Mutating a nanobody against a BldC family regulator

The target is a BldC family transcriptional regulator from Micrococcales: MPQTPHPQLLTSGEVAEIFRVNPRTVRRWAEAGTLSSIRTVGGHFRYDRLEVENLLEGGREEQDPGA

The starting nanobody, numbered sequentially along its chain, is: EVQLLESGGGLVQAGDSLRLSCAASGRYFIIYPMGWFRQAPGKEREFVAAIDPEGVSTYYADSVKGRFTISRDNAKNTVYLQMNSLKPEDTAIYYCAAGRPGIGASYFREEYVRYWGQGTQVTVSS

Here is the predicted structure of the unmutated complex.
């Protein structure tokens, strides 16, 4: 898929709303390298919308070991 | 992609305890809500327990409340199911499951499972 135009970056608060976690948890994920992030001039984290969207959408089908 | 591998199953007597472990691989493991399902022979797979990514919120099927405890250790990429006071009715294959990010533990249903483990057999004799 081609990249979407701006805005392509999310704040910690926006990611936290999407994943239903505390913004502090999202920042910990960034610090640990789990989520890709960059820092603004003001020191705030920004996150790649495409990475977040891929995590939400996942693969086309789920694995089913029990059927 | 996340791979899940259960361990700790076996044959035990009614009243015994058993602890299942689920080792996970993959960069994004700590973002996923996690859970356990089980399937007895000839029955539909059923929900057992779920835990949010932070390890704070948990949810249990009524049939296991007070006997089973789900937990996770995100530093070790591992989920646990402590099963106490086991009954013959608990006999099943137990599956570790990773759900869609953003799904709360109380809404952790089979339709939201994204990755399944291969399962570990638990057999409780009377």
């Amino acid at each position: 898929m081609p990249q979407t135009p701006h805005p392509q970056l999310l704040t910690s608060g926006e990611v936290a709303e999407i994943f239903r976690v505390n913004p502090r948890t999202v920042r910990r994920w960034a610090e640990a390298g789990t989520l890709s992030s960059i820092r603004t001039v003001g020191g705030h984290f920004r996150y790649d919308r495409l990475e977040v969207e891929n995590l939400l959408e996942g693969g086309r089908e789920e694995q089913d070991p029990g059927a | 992609e996340v791979q899940l591998l259960e361990s700790g199953g076996g044959l035990v007597q009614a009243g015994d305890s058993l602890r299942l472990s689920c080792a996970a691989s993959g960069r994004y493991f700590i973002i996923y809500p996690m859970g356990w399902f089980r399937q007895a022979p000839g029955k539909e797979r059923e929900f057992v327990a779920a835990i949010d990514p932070e390890g704070v919120s948990t949810y249990y099927a009524d049939s296991v409340k007070g006997r089973f405890t789900i937990s996770r250790d995100n530093a070790k990429n591992t989920v646990y199911l402590q099963m106490n006071s086991l009954k013959p009715e608990d006999t099943a294959i137990y599956y570790c499951a990773a759900g869609r990010p953003g799904i709360g533990a109380s809404y952790f249903r089979e339709e939201y499972v994204r990755y399944w483990g291969q399962g570990t057999q638990v057999t409780v004799s009377s």

All structures and effects on binding described here are computed estimates, untested by experiment.

1. Changing I to Y at position 30, in CDR1, gives a much poorer predicted binder. In the parent, the best design so far, I30 rests against target W29 and T34. The mutant cannot be placed reliably on the target, suggesting that this spot lacks room for an aromatic ring. I30 stays.

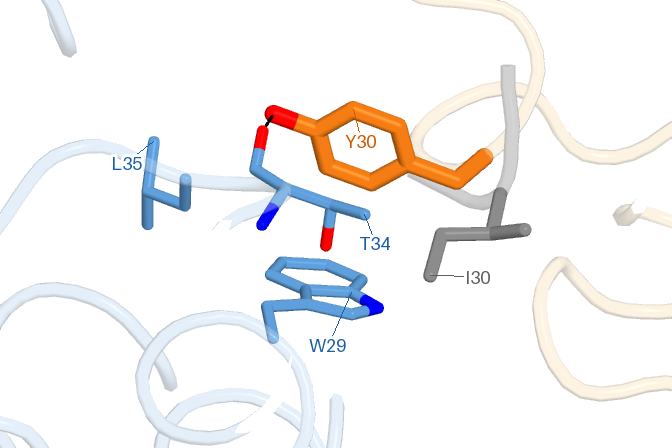
I to Y at position 30 near target W29, T34 and L35, with the old side chain gray, the new one orange and target residues blue. In every panel, a dashed line is a polar contact in that particular model; only those that persist from model to model count as bonds in the text.

2. Two CDR3 mutations, I to L at position 103 and R to H at position 114, are together expected to enhance affinity. Neither residue at 103 touches the target consistently. H114 keeps the arginine's contact with target G58 but loses its hydrogen bonds to the backbone of L55 and L56. These contacts do not explain the gain, and neither mutation can be credited alone. Both pass into the new parent.

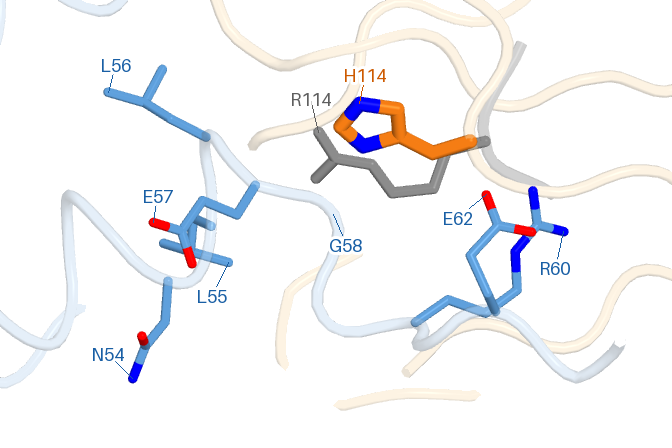
R to H at position 114, with target L55, L56, E57 and G58.

3. Combining Y to I at position 28 with H to Q at position 114 is expected to reduce affinity sharply. Y28, in CDR1, lies against target T34, E51 and L55 and hydrogen-bonds to E51, a bond the isoleucine side chain cannot make. H114 touches target G58. The mutant's placement is uncertain, the two effects cannot be separated, and the parent stands.

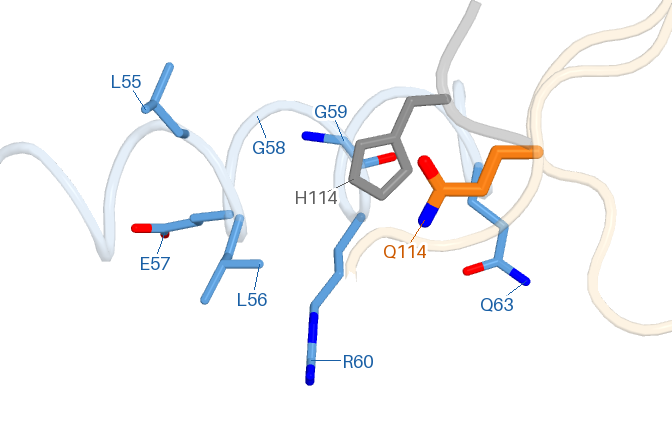
H to Q at position 114, near target L55 through R60.

4. With Y to R at position 28 and Y to D at position 115, the nanobody is a far poorer predicted binder, with no dependable binding geometry. Arginine could in principle pair with target E51, but lacks tyrosine's flat ring. In CDR3, Y115 hydrogen-bonds to the backbone of target G58, and aspartate brings negative charge toward an acidic stretch of the target. Either mutation could be responsible, and neither is kept.

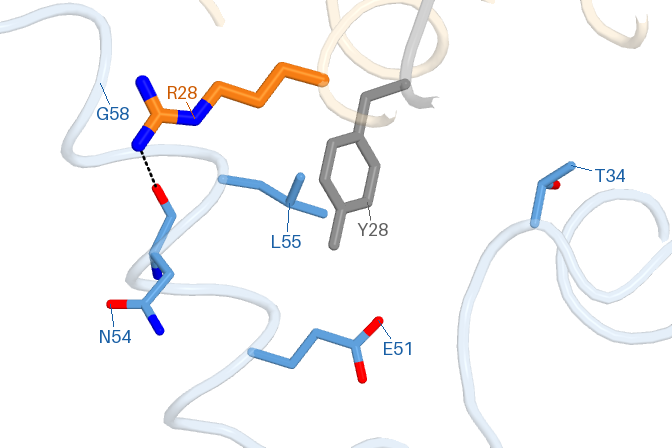
Y to R at position 28, with target T34, E51 and L55.

5. Predicted affinity falls steeply with G to Y at position 102, in CDR3. The glycine only grazes target I18, F19 and R20. The tyrosine contacts F19, W29, L35 and L55 and hydrogen-bonds to the T34 backbone, but the nanobody now sits in a different pose. A large side chain probably does not fit the original arrangement, so G102 remains.

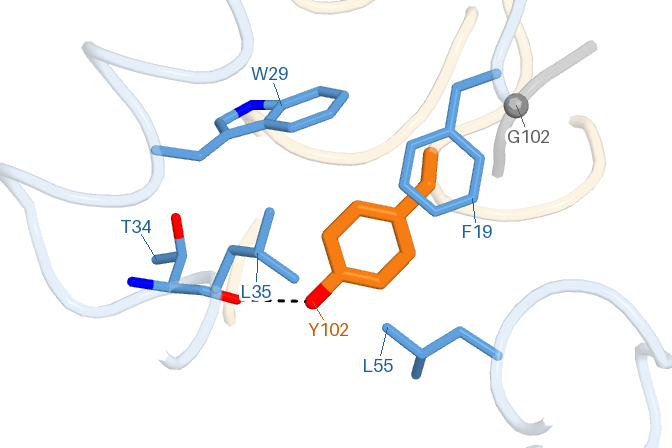
G to Y at position 102, with the old binder laid onto the new pose beside target F19, W29, T34, L35 and L55.

6. G to L at position 102, together with Y to A at position 115, also makes a much poorer predicted binder. The parent's light contact with target I18, F19 and R20 and its hydrogen bond from Y115 to target G58 give way to an ill-defined complex. Crowding at 102 would agree with mutant 5, although losing the tyrosine may contribute. Both mutations are dropped.

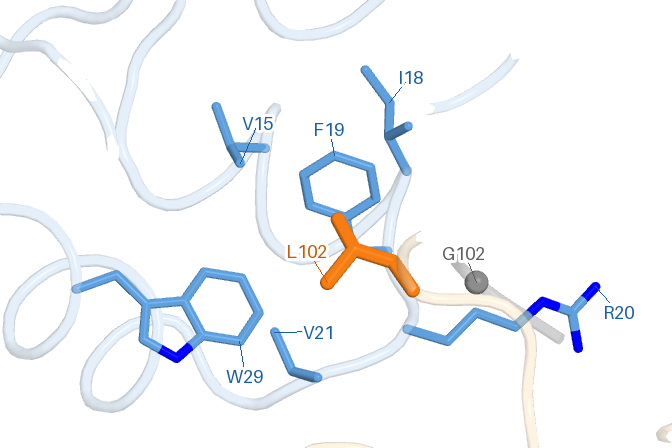
G to L at position 102, with the mutant laid onto the earlier pose near target I18, F19 and R20.

7. Y to L at position 28 and I to S at position 31 are jointly expected to reduce affinity greatly. I31, in CDR1, nestles against target F19, W29, T34 and L35, a largely hydrophobic patch that small, polar serine would cover poorly. Leucine at 28 cannot supply the hydrogen bond to target E51. No convincing pose emerges, possibly for both reasons, and the parent is retained.

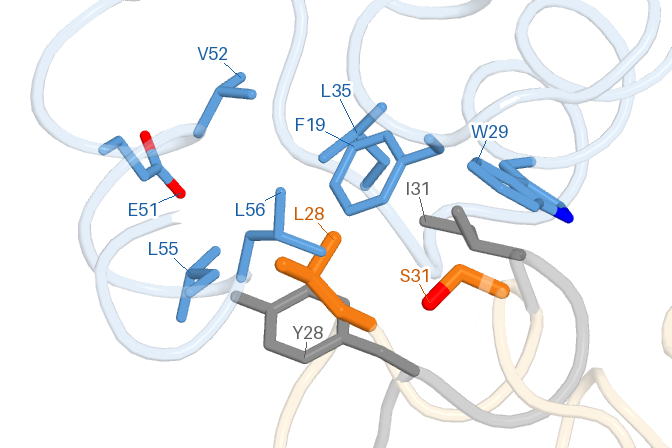
Y to L at position 28 and I to S at position 31, with target F19, W29, L35, E51 and L55.

8. The mutant with P to V at position 53 and R to T at position 100 is a far poorer predicted binder. P53, in CDR2, contacts target V21, while R100, in CDR3, just brushes target L56. Valine is still nonpolar but lacks proline's backbone constraint, and threonine has much less reach than arginine. Either change might account for the uncertain docking, and both are discarded.

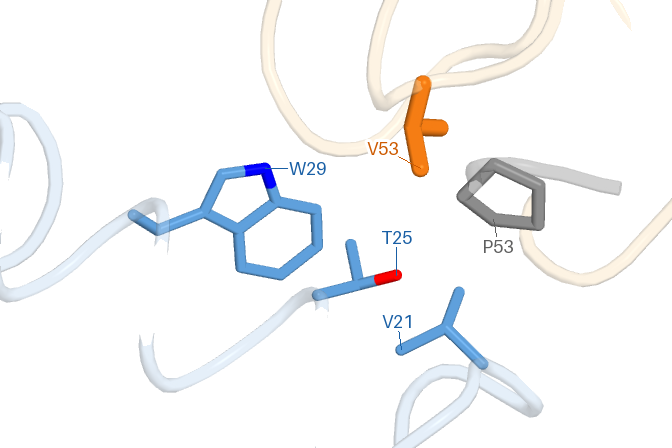
P to V at position 53, with target V21, T25 and W29.

9. G to R at position 104, in CDR3, yields a better predicted binder. The glycine has no consistent target contact, whereas the arginine lies against target R20, and the backbone of nanobody G102 gains a hydrogen bond to R20. Arginines can stack despite their like charges, and the added contacts appear to outweigh the repulsion. This mutant becomes the parent.

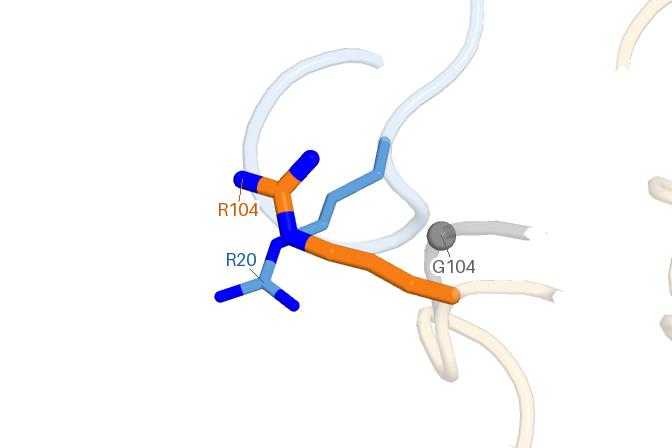
G to R at position 104, beside target R20.

10. A large reduction in affinity is expected from P to F at position 101. This CDR3 proline sits against target F19 and L55. Phenylalanine is hydrophobic too, yet the mutant has no well-defined pose. The site seems to depend on proline's compact shape or its hold on the loop backbone, and P101 is kept.

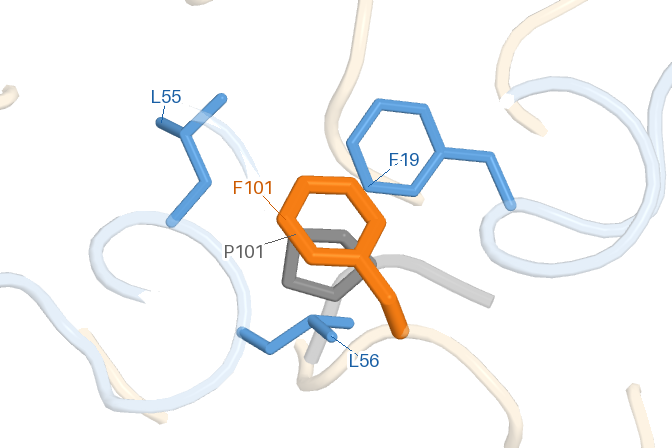
P to F at position 101, with target F19, L55 and L56.

11. I to P at position 30 is expected to enhance affinity. Isoleucine touches target W29 and T34, while proline touches only T34, so added contact is not the explanation. Proline may instead steady CDR1 in a suitable shape while avoiding the bulk of the tyrosine in mutant 1. P30 joins the parent.

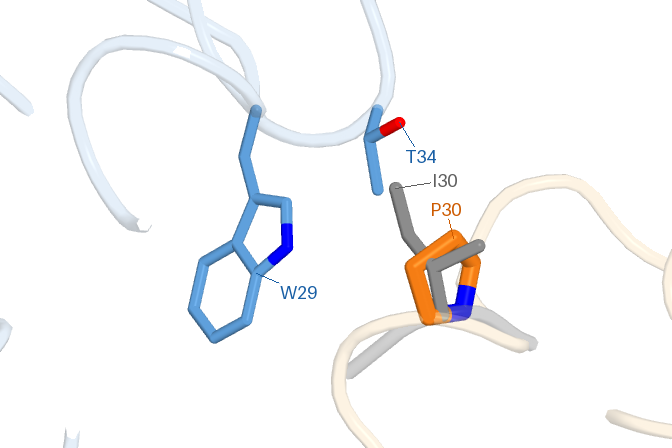
I to P at position 30, with target W29 and T34.

12. Pairing P to N at position 101 with Y to R at position 115 produces a much poorer predicted binder. N101 still touches target F19 but exchanges nonpolar contact with L55 for a hydrogen bond to its backbone. R115 engages target Q63 in place of G58. Nearby, nanobody R100 loses the parent's hydrogen bond to the L56 backbone, and H114 loses contact with target E57. The new polar contacts apparently do not compensate, and the parent is unchanged.

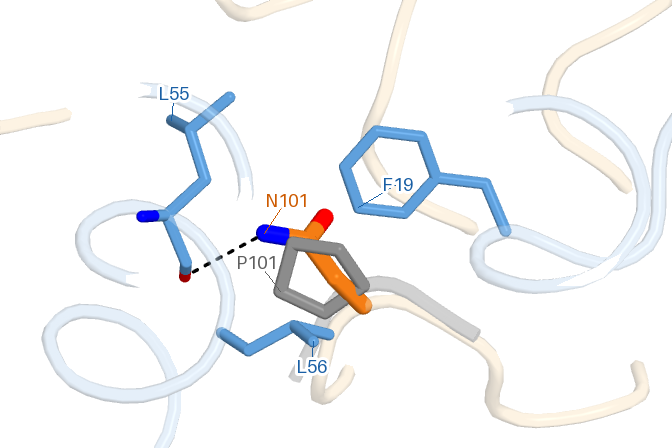
P to N at position 101, with target F19, L55 and L56.

13. On its own, Y to I at position 28 is expected to reduce affinity. Isoleucine preserves contact with target L55 but neither touches nor hydrogen-bonds to E51. The neighboring nanobody residue R27 also loses its salt bridge with E51 and its hydrogen bond to target S36. Tyrosine thus seems to support a polar network beyond its own contacts, and it stays.

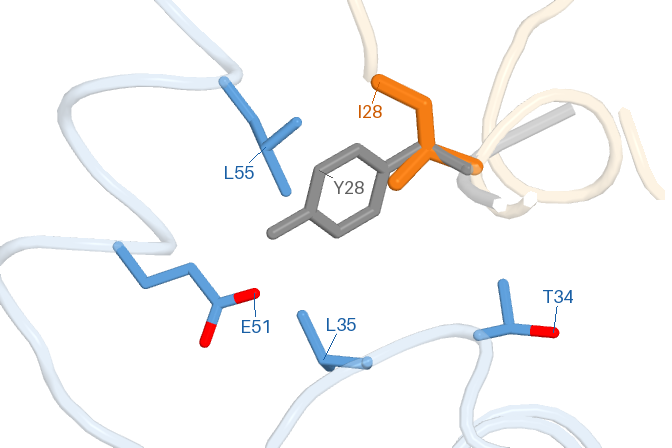
Y to I at position 28, with target T34, L35, E51 and L55.

14. P to L at position 30 with R to F at position 100 gives a far poorer predicted binder whose position on the target is unresolved. Leucine removes the backbone constraint beside target T34, and the phenylalanine side chain cannot hydrogen-bond to target L56 as arginine can. Their separate contributions are unknown, and neither is carried forward.

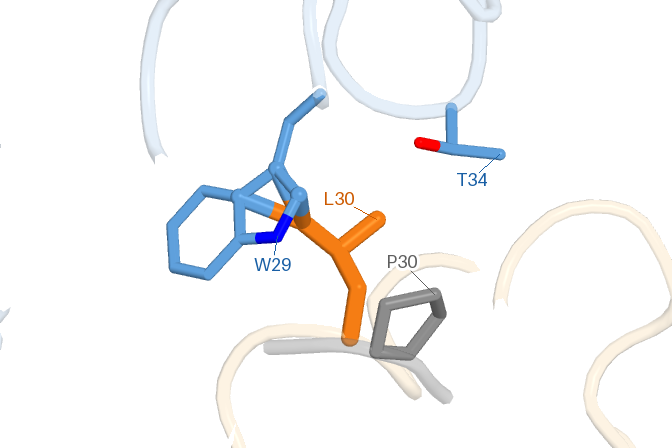
P to L at position 30, with target W29 and T34.

15. Predicted affinity is essentially unchanged by E to D at position 110. This CDR3 mutation shortens the side chain but preserves its charge, and neither residue has a lasting target contact. Nanobody H114 gains a hydrogen bond to the backbone of target G58, without evident benefit. The parent keeps E110.

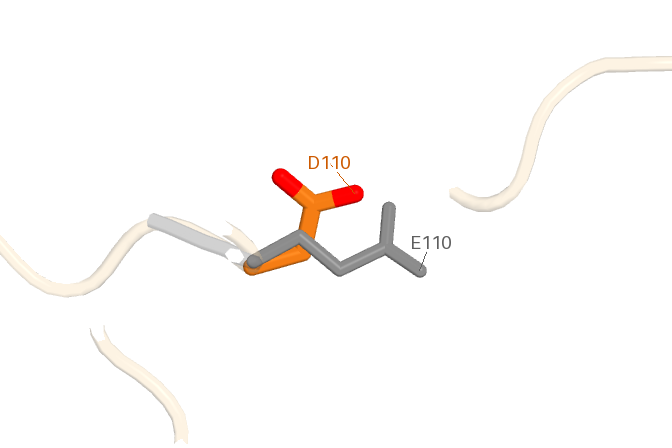
E to D at position 110, with no target residue close enough to draw.

16. P to T at position 101 is expected to reduce affinity severely. Threonine keeps the contacts with target F19 and L55 and adds a hydrogen bond to the L55 backbone. However, as in mutant 12, nanobody R100 loses its bond to L56 and H114 loses contact with E57. A mutation at 101 alone is enough to cause these losses, suggesting that proline positions the surrounding loop. P101 is retained.

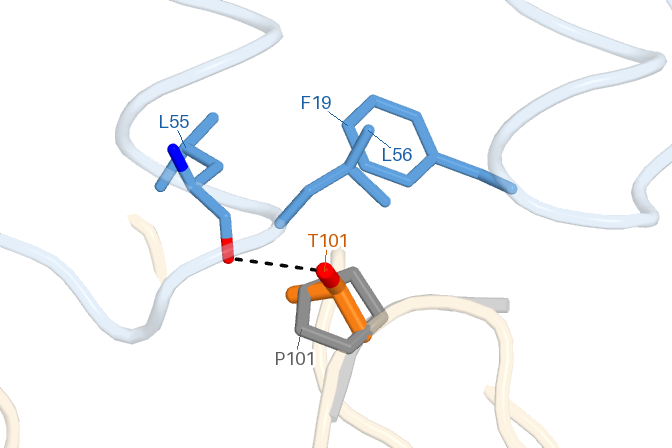
P to T at position 101, with target F19, L55 and L56.

17. With Y to E at position 28, the mutant is a much poorer predicted binder and cannot be docked with assurance. Tyrosine hydrogen-bonds to target E51 and lies against L55. Glutamate would probably repel the first and cover the second poorly, so Y28 remains.

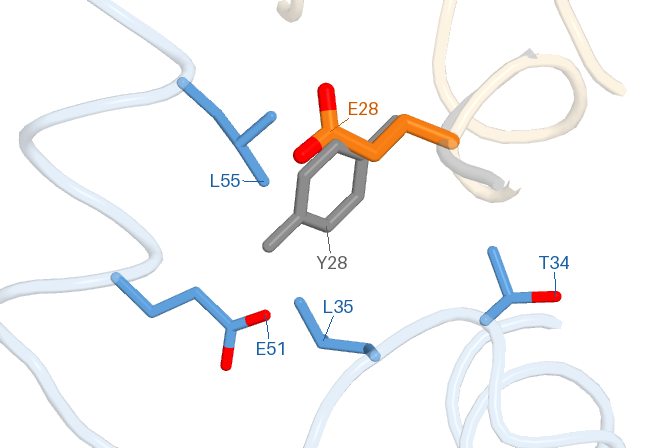
Y to E at position 28, with the mutant laid onto the earlier pose near target T34, L35, E51 and L55.

18. G to A at position 99 makes little difference to predicted affinity. Neither residue at this CDR3 position engages the target steadily, and the extra methyl group seems to be tolerated without helping. The mutation is not adopted.

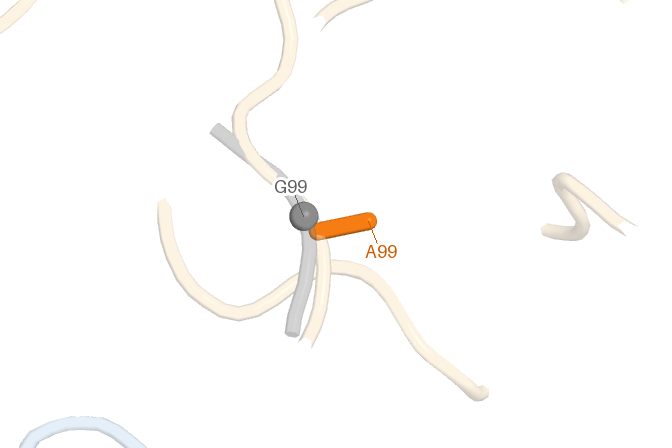
G to A at position 99, with no target residue close enough to draw.

19. A to P at position 105 gives a predicted binder about equal to the parent. Both residues lack persistent target contact, and constraining this part of CDR3 offers no apparent advantage. A105 stays.

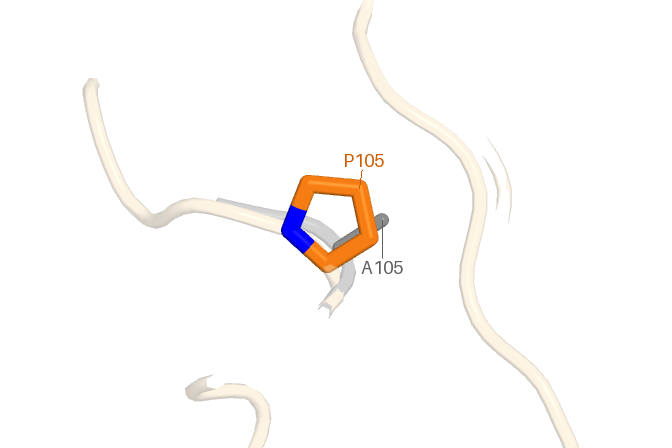
A to P at position 105, with no target residue close enough to draw.

The best design overall is mutant 11, which carries P30, L103, R104 and H114. It is a far better predicted binder than the starting nanobody, and its interface is modeled with confidence: EVQLLESGGGLVQAGDSLRLSCAASGRYFPIYPMGWFRQAPGKEREFVAAIDPEGVSTYYADSVKGRFTISRDNAKNTVYLQMNSLKPEDTAIYYCAAGRPGLRASYFREEYVHYWGQGTQVTVSS

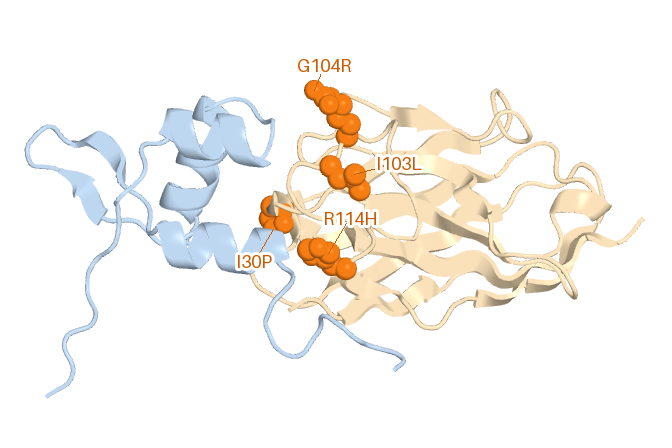
The final complex, with the target pale blue, the nanobody pale orange and side chains that differ from the start as orange spheres.

The predictions favor compact nonpolar side chains over the target's hydrophobic surface: nanobody I31 against F19, W29 and T34, P101 against F19 and L55, and P53 against V21. Proline is preferred to every alternative tried at 101, and also at 30, beside target T34. The evidence for I31 and P53 comes only from double mutants.

Around this core, the models favor specific polar partners. Y28 offers a ring to target L55 and a hydrogen bond to E51, while R27 pairs with E51 and bonds to T34 and S36. Target R20 is met by the G102 backbone and by R104. Nanobody E54 hydrogen-bonds to target N22 and T25, although neither it nor R27 is tested by mutation. Nanobody R100, H114 and Y115 meet the target from L56 to G58.

The changes to avoid, by these predictions, are an aromatic ring at 30, bulk at 102, loss of proline at 101 and loss of tyrosine at 28, especially to an acidic residue. The modest changes tried at 99, 105 and 110 offer no expected gain, and an extra hydrogen bond is a poor trade when it comes at the cost of neighboring contacts.